The binder covers a stretch of beta sheet and its neighboring loops on an allene oxide cyclase barrel-like domain-containing protein from Actinomycetes. This surface mixes charged side chains with nonpolar ones, and the binder, an 83-residue miniprotein, meets it mainly with its own strands. All structures and effects described here come from prediction rather than experiment, so real binding may differ.

Target sequence: MAEDKVMKFVAKPINREVFKNGSSETNIGDRSLFTHALFRDGEEVGFDGGACTVVRIEDDGRYYILCNVSMMLPEGTIAFQTFVEEVFPPPPFYAAITGGTGEYRGISGEMHIDPASPDTHYYTLYLD

Starting binder: EERWRVIFEKPLKTSEGEFFVQVLENKDAYRLIVVDDDGNIYEKDISKEKAEKLMELIRKYVKRNVYSEETDKILEFIKELLK

Structure prediction before any mutation:
Amino acid sequence: MAEDKVMKFVAKPINREVFKNGSSETNIGDRSLFTHALFRDGEEVGFDGGACTVVRIEDDGRYYILCNVSMMLPEGTIAFQTFVEEVFPPPPFYAAITGGTGEYRGISGEMHIDPASPDTHYYTLYLD
Amino acid sequence: EERWRVIFEKPLKTSEGEFFVQVLENKDAYRLIVVDDDGNIYEKDISKEKAEKLMELIRKYVKRNVYSEETDKILEFIKELLK
């Protein structure tokens, strides 16, 4: 096992809005759009932006979202994707690192996202 | 079945500190969640009309996370909602 590489950020929500594809109930195609400020070692270094789409609803009302997010950092961008059941309060979850640009060209691995409180989320990237 | 979803969230910088505001929806029910600078969490179920008014006020007057007289007025509205 080669030396593991780990990157950590704190993400603070800047905004989130949901756009409905119908009534006040959850519908296939509902989208949330959001951004976060990103902090590394206590300093703001960039931001991310993303979208989640409701793509599956079970008969009992549980529903699943497909999310894509890109982080804009001084060294380049890092993209990740996840597919999860949306629940509140949100539990920690994992996302696949789907790619990067600039100094992150060729990046791969997975990341852990802990939405620990409404205004503070913790990102830990586990790089290959 | 109780299935809350965050439909809106925004930080709000005021003369009393920075707050984080979330509006949640569950069918026809609405919930306001507010986090203050100390990490205290306040929540209250509110009417649809009041949730919509709060979101529209924030959309209209809070373009950036900066203090203004409008953000203080929005905080006063939030305090009434949290009662």
């Amino acid at each position: 096992m080669a030396e593991d590489k780990v990157m950590k950020f704190v993400a603070k929500p800047i905004n989130r809005e949901v756009f409905k594809n119908g009534s006040s109930e959850t519908n296939i195609g509902d989208r949330s759009l959001f951004t976060h400020a990103l902090f590394r070692d206590g300093e703001e270094v960039g931001f991310d932006g993303g979208a989640c789409t409701v793509v599956r609803i079970e008969d009992d009302g549980r529903y699943y979202i497909l999310c894509n997010v890109s982080m804009m950092l001084p060294e380049g961008t890092i993209a990740f994707q996840t597919f999860v059941e949306e629940v509140f309060p949100p539990p920690p979850f994992y996302a696949a690192i789907t790619g990067g640009t600039g100094e992150y060209r060729g990046i791969s691995g997975e990341m852990h996202i802990d939405p620990a409180s409404p205004d503070t989320h913790y990102y830990t990237l586990y790089l290959d | 079945e109780e299935r809350w979803r965050v439909i809106f969230e925004k930080p709000l910088k005021t003369s009393e500190g920075e707050f984080f505001v979330q509006v949640l929806e569950n069918k026809d029910a609405y919930r306001l969640i507010v986090v203050d600078d100390d990490g205290n969490i306040y929540e209250k179920d509110i009417s649809k009309e009041k949730a919509e008014k709060l979101m529209e006020l924030i959309r209209k007057y809070v373009k950036r996370n900066v203090y203004s007289e409008e953000t203080d007025k929005i905080l006063e509205f939030i305090k009434e909602l949290l009662k």

At the outset, the binder's first strand runs alongside the target's Pro13 to Val18, while its next two strands reach the target's Phe88 and Pro118. Each round makes replacements in the binder and compares the result with the current lead, the best design up to that point.

Round 1 puts tyrosine in place of Arg3, tyrosine in place of Phe20 and glutamate in place of Lys27. Arg3 lies against target Gly61 and Arg62, Phe20 rests on target Pro13, Pro118 and Asp119, and Lys27 grazes target Ser24. Predicted binding is greatly reduced, and no reliable arrangement of the complex emerges. An added hydroxyl may suit the proline-rich site poorly, but the three effects cannot be separated.

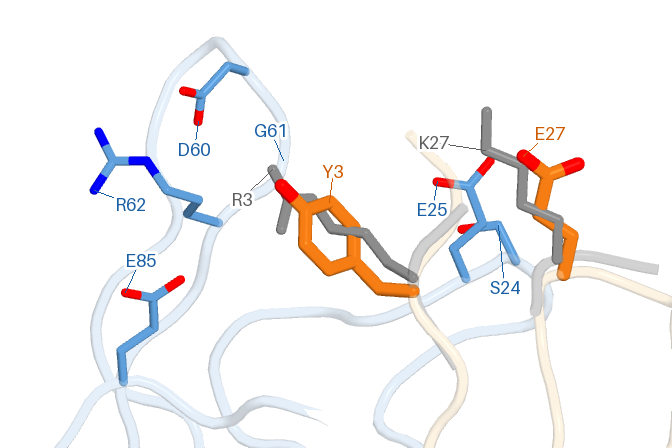
Tyrosine in place of Arg3 and glutamate in place of Lys27 near target Ser24, Gly61 and Arg62, with old side chains gray, new ones orange and target residues blue. These views use one predicted model apiece and draw its polar contacts as dashes; the discussion ignores those that don't recur across predictions.

Round 2 tries leucine in place of Phe8, leucine in place of Glu9 and serine in place of Phe20. Phe8 touches target Glu17, Glu9 forms a salt bridge and backbone hydrogen bond with target Arg16, and Phe20 covers the two target prolines. The set is computed to be highly unfavorable. The binder's position becomes uncertain, plausibly because a charge pair and a broad nonpolar contact go together.

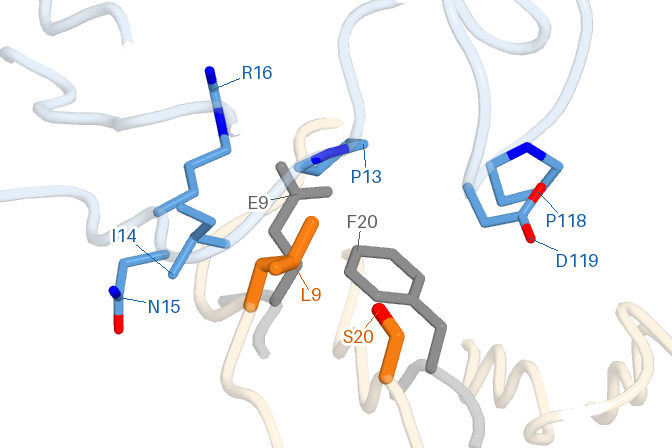
Leucine in place of Glu9 and serine in place of Phe20, with target Pro13, Arg16 and Pro118.

Round 3 brings glutamine in place of Glu1, glutamine in place of Phe8 and proline in place of Arg59. Glu1 brushes target Asp60, while Phe8 and Arg59 both contact target Glu17, the arginine through a salt bridge. Predicted binding is improved, and this design becomes the current lead. Gln1 and Pro59 make no lasting contact, and Gln8 only skims target Arg16. Elsewhere, binder Arg64 now lies on target Ile14 and pairs with target Glu44, while backbone hydrogen bonds to target Arg16 and Val18 disappear. The gain may come from this rearrangement, though no single replacement can claim it.

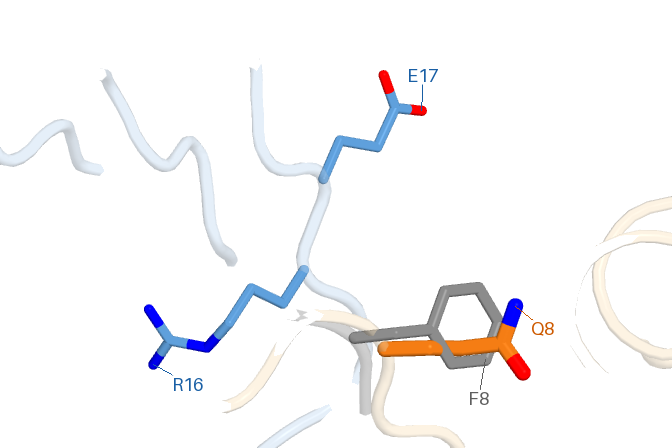
Glutamine in place of Phe8, beside target Arg16 and Glu17.

Round 4 has glutamate in place of Gln1, glutamate in place of Leu24 and aspartate in place of Glu25. Gln1 has no regular partner, Leu24 leans on target Phe88, and Glu25 pairs with target Lys20. This is predicted to be strongly deleterious, with no dependable binding geometry. The starting design accommodates Glu1, so suspicion falls on placing a charge against an aromatic ring and shortening a salt-bridging side chain.

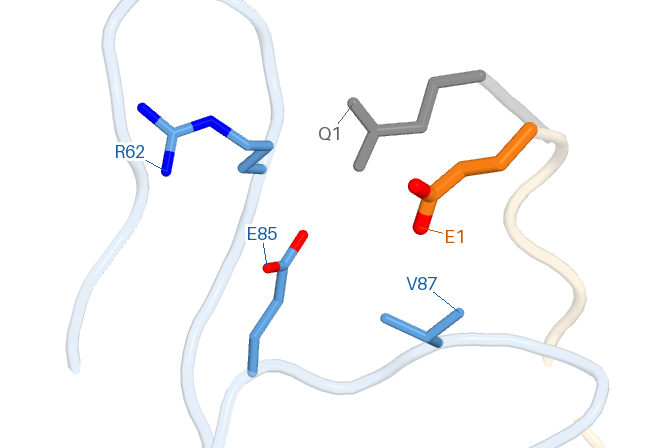
Glutamate in place of Gln1, overlaid on the lead's pose near target Arg62, Glu85 and Val87.

Round 5 combines tyrosine in place of Arg3, valine in place of Ile7 and tryptophan in place of Phe20. Arg3 now hydrogen-bonds to the target backbone at Asp60 and Gly61, Ile7 touches target Val18, and Phe20 keeps its proline contacts. Predicted binding is sharply reduced. The complex is too uncertain to inspect, but tryptophan may be too bulky, and valine offers less packing surface.

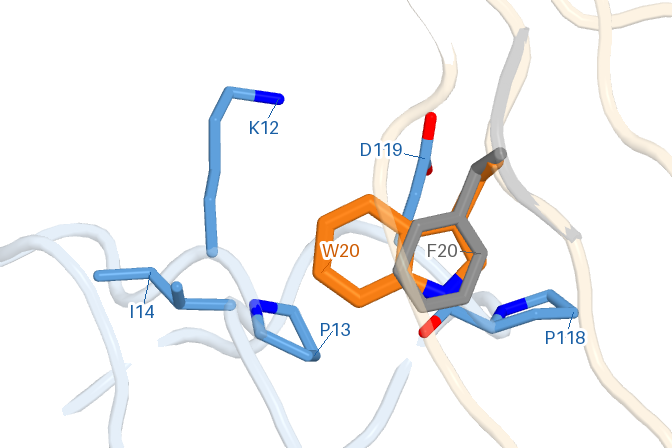
Tryptophan in place of Phe20, overlaid on the lead's pose by target Pro13, Pro118 and Asp119.

Round 6 uses histidine in place of Phe20, over target Pro13 and Pro118, and valine in place of Ile33, against target Phe88. The pair is computed to be very unfavorable and yields no trustworthy placement. Both new side chains are smaller, and histidine is more polar, which probably weakens nonpolar packing.

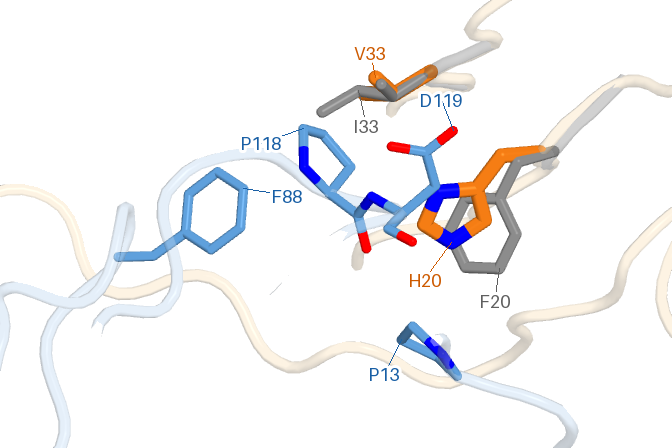
Histidine in place of Phe20 and valine in place of Ile33, overlaid on the lead's pose with target Pro13, Phe88 and Pro118.

Round 7 sets glutamine in place of Ile41, which touches target Pro118, and glutamate in place of Arg64, which contacts target Ile14 and Glu44. Predicted binding is much reduced, and the docking is unresolved. Reversing the charge could turn attraction to Glu44 into repulsion, while glutamine makes a nonpolar contact polar.

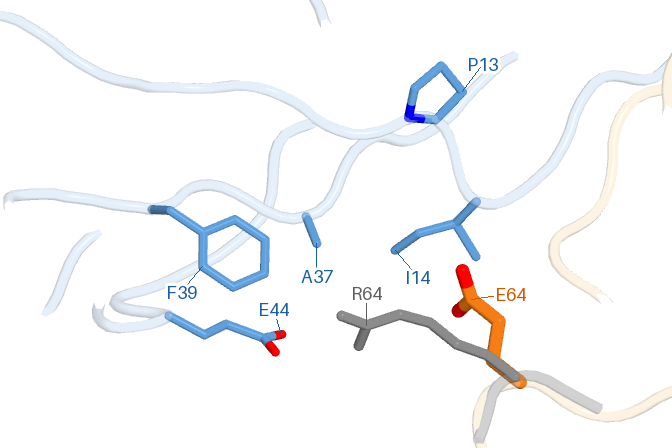
Glutamate in place of Arg64, overlaid on the lead's pose near target Ile14, Phe39 and Glu44.

Round 8 introduces valine in place of Glu9, glutamate in place of Gln22 and proline in place of Glu25. The two original glutamates pair with target Arg16 and Lys20 respectively, and Gln22 just reaches target Pro118. The combination is predicted to be severely deleterious, leaving the binder without a clear position. Neither salt bridge can form, and proline, lacking a backbone NH, may disrupt the binder's second strand.

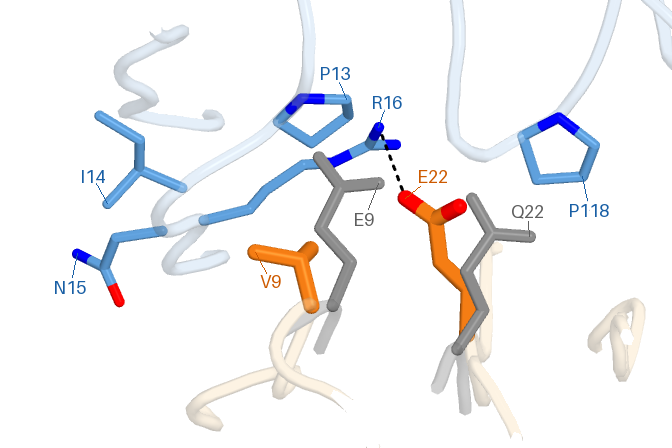
Valine in place of Glu9 and glutamate in place of Gln22, with target Pro13, Arg16 and Pro118.

Round 9 takes tyrosine in place of Arg3, tyrosine in place of Glu9 and leucine in place of Ile41. The original residues meet the target at Asp60 and Gly61, at Pro13 and Arg16, and at Pro118, respectively. Predicted binding is reduced. Tyr3 settles on target Arg62 and Tyr63, Tyr9 spreads along target Pro13 to Arg16, and Leu41 still touches Pro118. Binder Val6 gains a backbone hydrogen bond to target Arg16, and binder Lys10 reaches target Asn15. These additions apparently fail to repay the lost salt bridge and Arg3 hydrogen bonds.

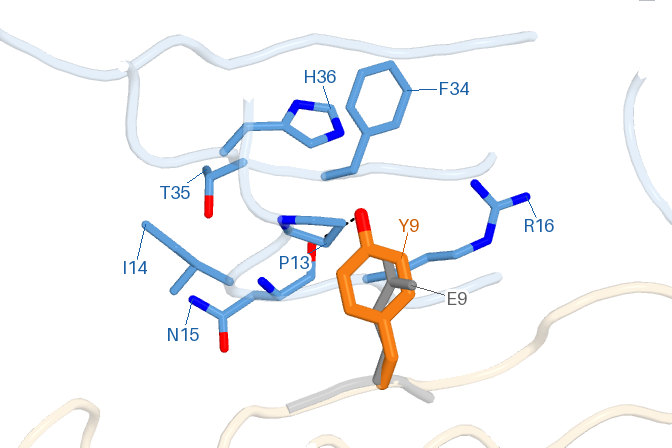
Tyrosine in place of Glu9, alongside target Pro13, Ile14, Asn15 and Arg16.

Round 10 tests histidine in place of Glu9, arginine in place of Phe20 and phenylalanine in place of Arg64. All three original residues gather around target Pro13 and Ile14, and Glu9 and Arg64 also form salt bridges. The result is computed to be strongly unfavorable. The binder docks differently: His9 moves to target Pro118, Arg20 lies among target Pro89, Pro90, Ser117 and Pro118 and hydrogen-bonds to the Pro115 backbone, and Phe64 finds no stable partner. Too little may remain to hold the earlier orientation.

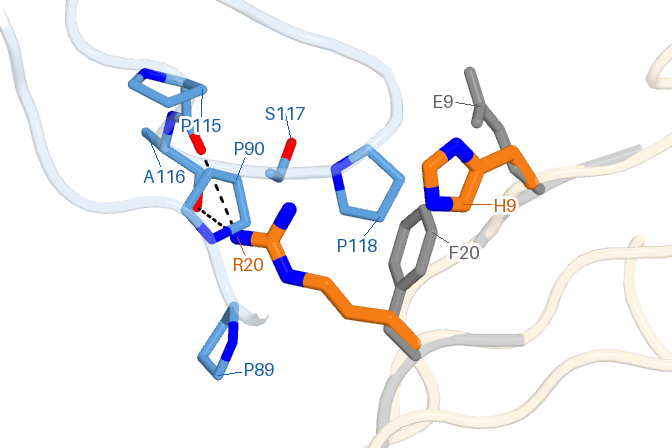
Arginine in place of Phe20 and histidine in place of Glu9 near target Pro89, Pro115 and Pro118, with the lead overlaid on the variant's pose.

Round 11 places histidine in place of Gln1, isoleucine in place of Glu9 and alanine in place of Gln22. Of the outgoing residues, only Glu9 engages the target closely, at Pro13 and Arg16. Predicted binding is greatly reduced. Ile9 keeps both neighbors and makes a backbone hydrogen bond with Arg16, His1 reaches target Val87, and Ala22 falls out of contact. Binder Ile33 also gains target Pro118. The missing negative charge beside Arg16 is a plausible cause, since isoleucine can supply packing but no salt bridge.

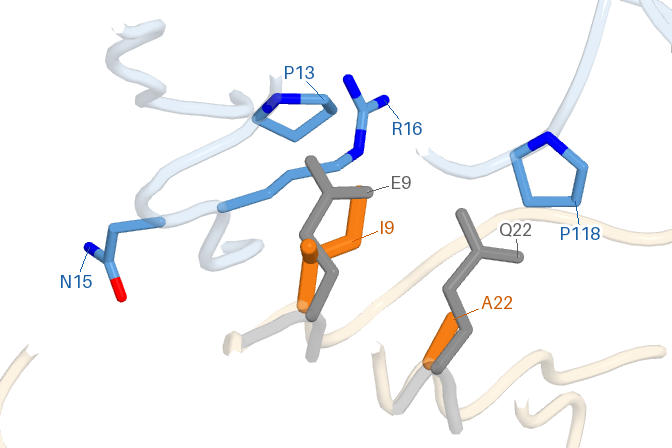
Isoleucine in place of Glu9 and alanine in place of Gln22, with target Pro13, Arg16 and Pro118.

Round 12 has methionine in place of Gln1, which holds no steady contact, and methionine in place of Ile33, a neighbor of target Phe88. The pair is predicted to be highly deleterious. Met1 finds target Phe19 and Lys20, and Met33 stays on Phe88. However, binder Val6 loses target Phe88, Glu9 loses target Pro13, and Val35 loses target Asp119. Either methionine may nudge the binder away from its better fit.

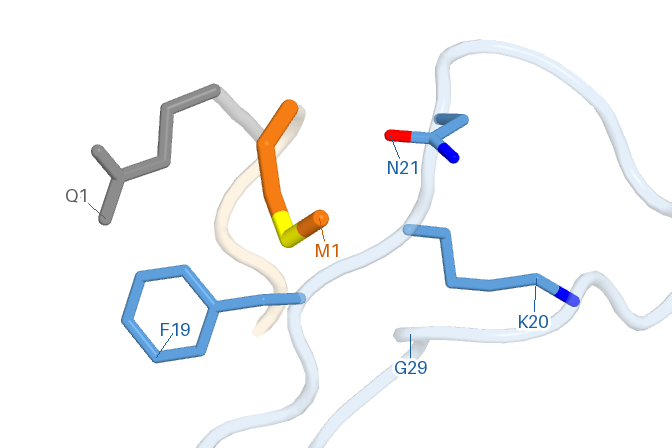
Methionine in place of Gln1 near target Phe19 and Lys20, with the lead overlaid on the variant's pose.

Round 13 tries methionine in place of Gln8, glutamine in place of Glu9 and methionine in place of Leu24. Gln8 skims target Arg16, Glu9 pairs with it, and Leu24 touches target Phe88. Predicted binding is steeply reduced, with no credible complex to examine. Glutamine keeps glutamate's shape without its charge, again suggesting a role for the salt bridge, although the methionines may contribute.

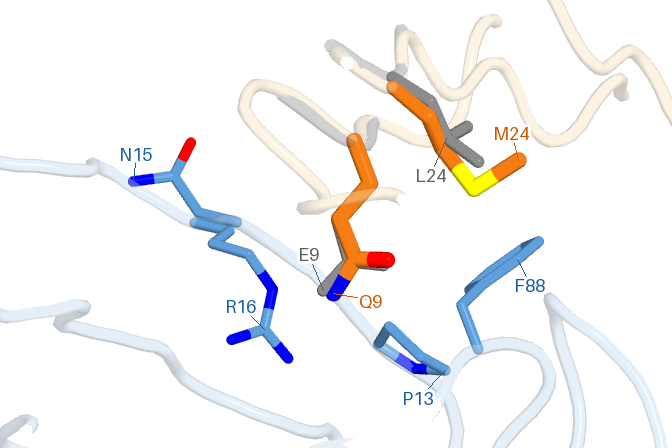
Glutamine in place of Glu9 and methionine in place of Leu24, overlaid on the lead's pose with target Arg16 and Phe88.

Round 14 puts tyrosine in place of Val6, which sits against target Arg16 and Phe88, and serine in place of Lys10, which grazes target Ile14 and Asn15. This is computed to be very unfavorable, and the binding mode is left in doubt. A large ring may not fit the space that valine occupies.

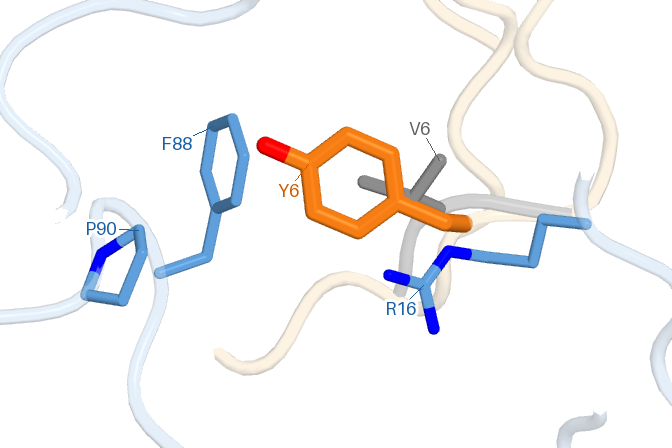
Tyrosine in place of Val6, overlaid on the lead's pose by target Arg16, Phe88 and Pro90.

Round 15 pairs leucine in place of Phe20, on the target's Pro13 and Pro118, with asparagine in place of Arg64, the partner of target Ile14 and Glu44. Predicted binding is heavily reduced, and no firm placement appears. Leucine lacks the flat face that prolines pack well against, and asparagine is short and uncharged, so either could be responsible.

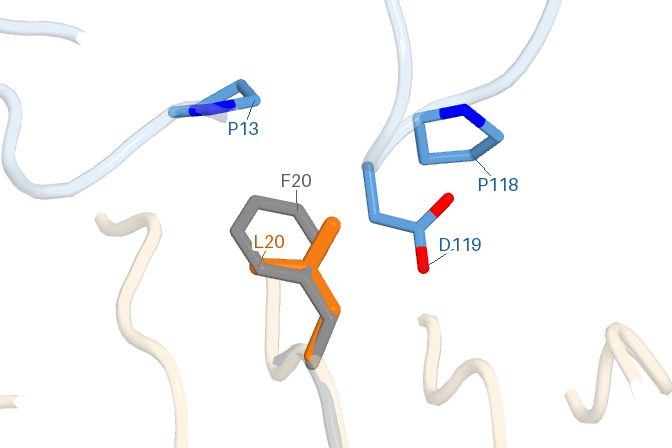
Leucine in place of Phe20, overlaid on the lead's pose with target Pro13, Pro118 and Asp119.

Round 16 brings aspartate in place of Gln1, which has no consistent partner, and arginine in place of Lys27, which brushes target Ser24 and Glu25. The pair is predicted to be beneficial, and this design takes over as the current lead. Neither new side chain keeps a steady hold on the target, so the contacts leave the gain unexplained.

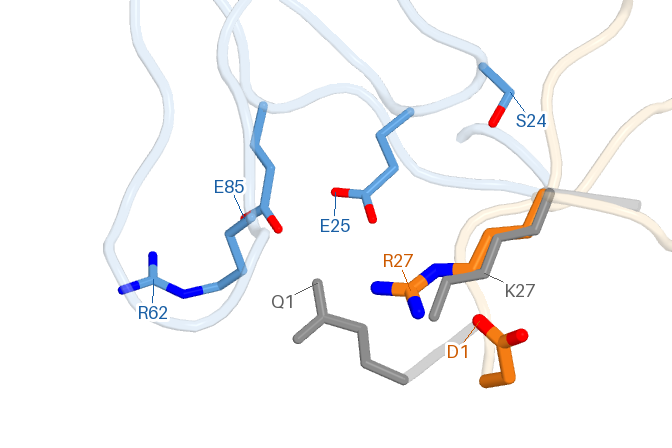
Arginine in place of Lys27 and aspartate in place of Gln1, with target Ser24, Glu25, Arg62 and Glu85.

Round 17 combines proline in place of Gln8, isoleucine in place of Gln22 and glutamine in place of Arg64. The original glutamines lightly touch target Arg16 and Pro118, while Arg64 bridges to target Glu44. The set is computed to be strongly unfavorable, with no convincing docked structure. Proline may distort the binder's first strand, and the Glu44 charge pair is no longer possible.

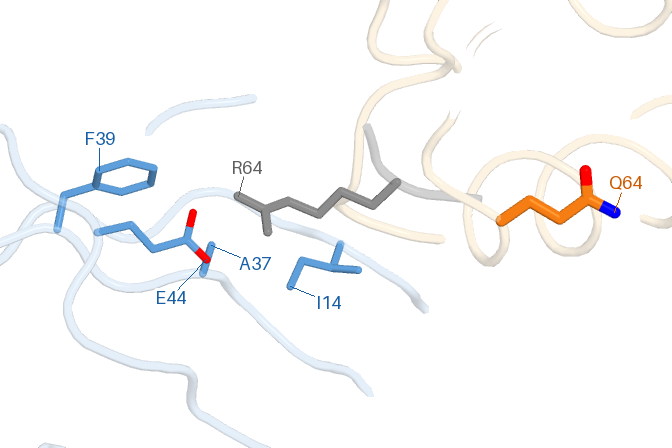
Glutamine in place of Arg64, overlaid on the lead's pose near target Ile14, Phe39 and Glu44.

Round 18 uses alanine in place of Val6 and leucine in place of Ile33. Both original residues touch target Phe88, with Val6 also on target Arg16 and Ile33 on target Pro118. Predicted binding is reduced. Ala6 makes a backbone hydrogen bond to Arg16 and Leu33 keeps Pro118, but both lose Phe88, as does binder Leu24. The binder's Glu9 salt bridge and Lys10 hydrogen bond also vanish. A new salt bridge from binder Arg3 to target Glu85 seems insufficient to compensate.

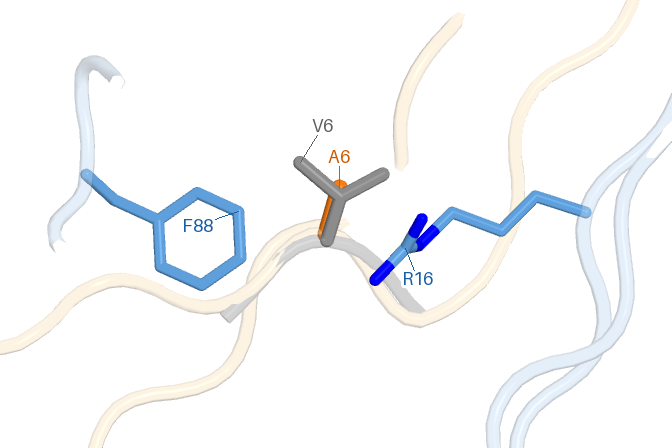
Alanine in place of Val6, beside target Arg16 and Phe88.

Round 19 sets valine in place of Arg3 and threonine in place of Glu9. Arg3 hydrogen-bonds to the target's Gly61 backbone and lies along its Arg62 and Tyr63, while Glu9 contacts target Pro13 and Arg16. The pair is predicted to be severely deleterious, and the binder's location is uncertain. Both short, uncharged side chains probably lack the reach and chemistry to maintain those interactions.

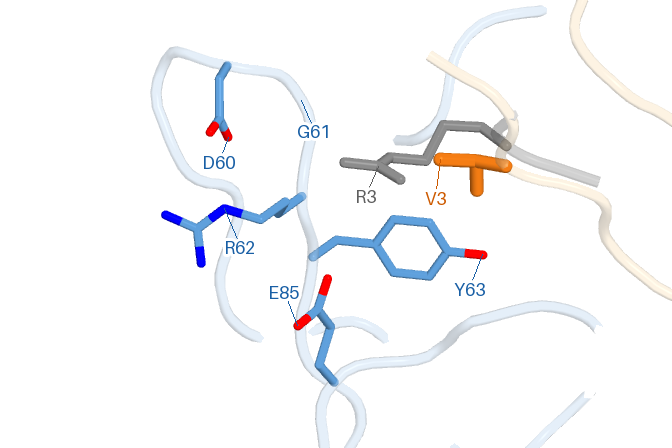
Valine in place of Arg3, overlaid on the lead's pose near target Gly61, Arg62 and Tyr63.

The best design overall is the lead from round 16, which carries Asp1, Gln8, Arg27 and Pro59. Its interface is modelled with confidence, and its predicted binding is improved over the start.

Final binder: DERWRVIQEKPLKTSEGEFFVQVLENRDAYRLIVVDDDGNIYEKDISKEKAEKLMELIPKYVKRNVYSEETDKILEFIKELLK

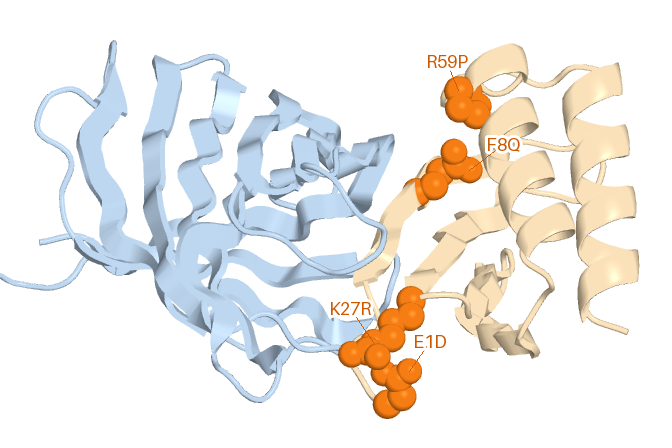
The whole final complex, with the target pale blue, the binder pale orange and side chains that differ from the start as orange spheres.

The predictions favor a binder that fits closely against two nonpolar features. Around the target's Phe88, that means binder Trp4 with the medium-sized aliphatic Val6, Leu24 and Ile33. At the target's Pro13 and Pro118, it means phenylalanine at binder position 20, with Ile33, Val35 and Ile41 also covering Pro118. Binder Ile7 and Pro11 add packing on target Val18 and Ile14.

Around this packing, the favored design matches charges: binder Glu9 with target Arg16, binder Arg64 with target Glu44, binder Glu25 with target Lys20, and binder Arg5 with target Asp30. Binder Arg3 and Lys10 add hydrogen bonds to the target's Gly61 backbone and Asn15.

The predictions argue against removing the charge at binder position 9 or 64, exchanging Phe20 even for another aromatic residue, or reshaping the side chains around target Phe88, and extra contacts elsewhere do not make up for such losses. Because replacements always come in groups, these preferences are inferred from recurring patterns. Both predicted gains come from changing peripheral residues while the central side chains stay as they are.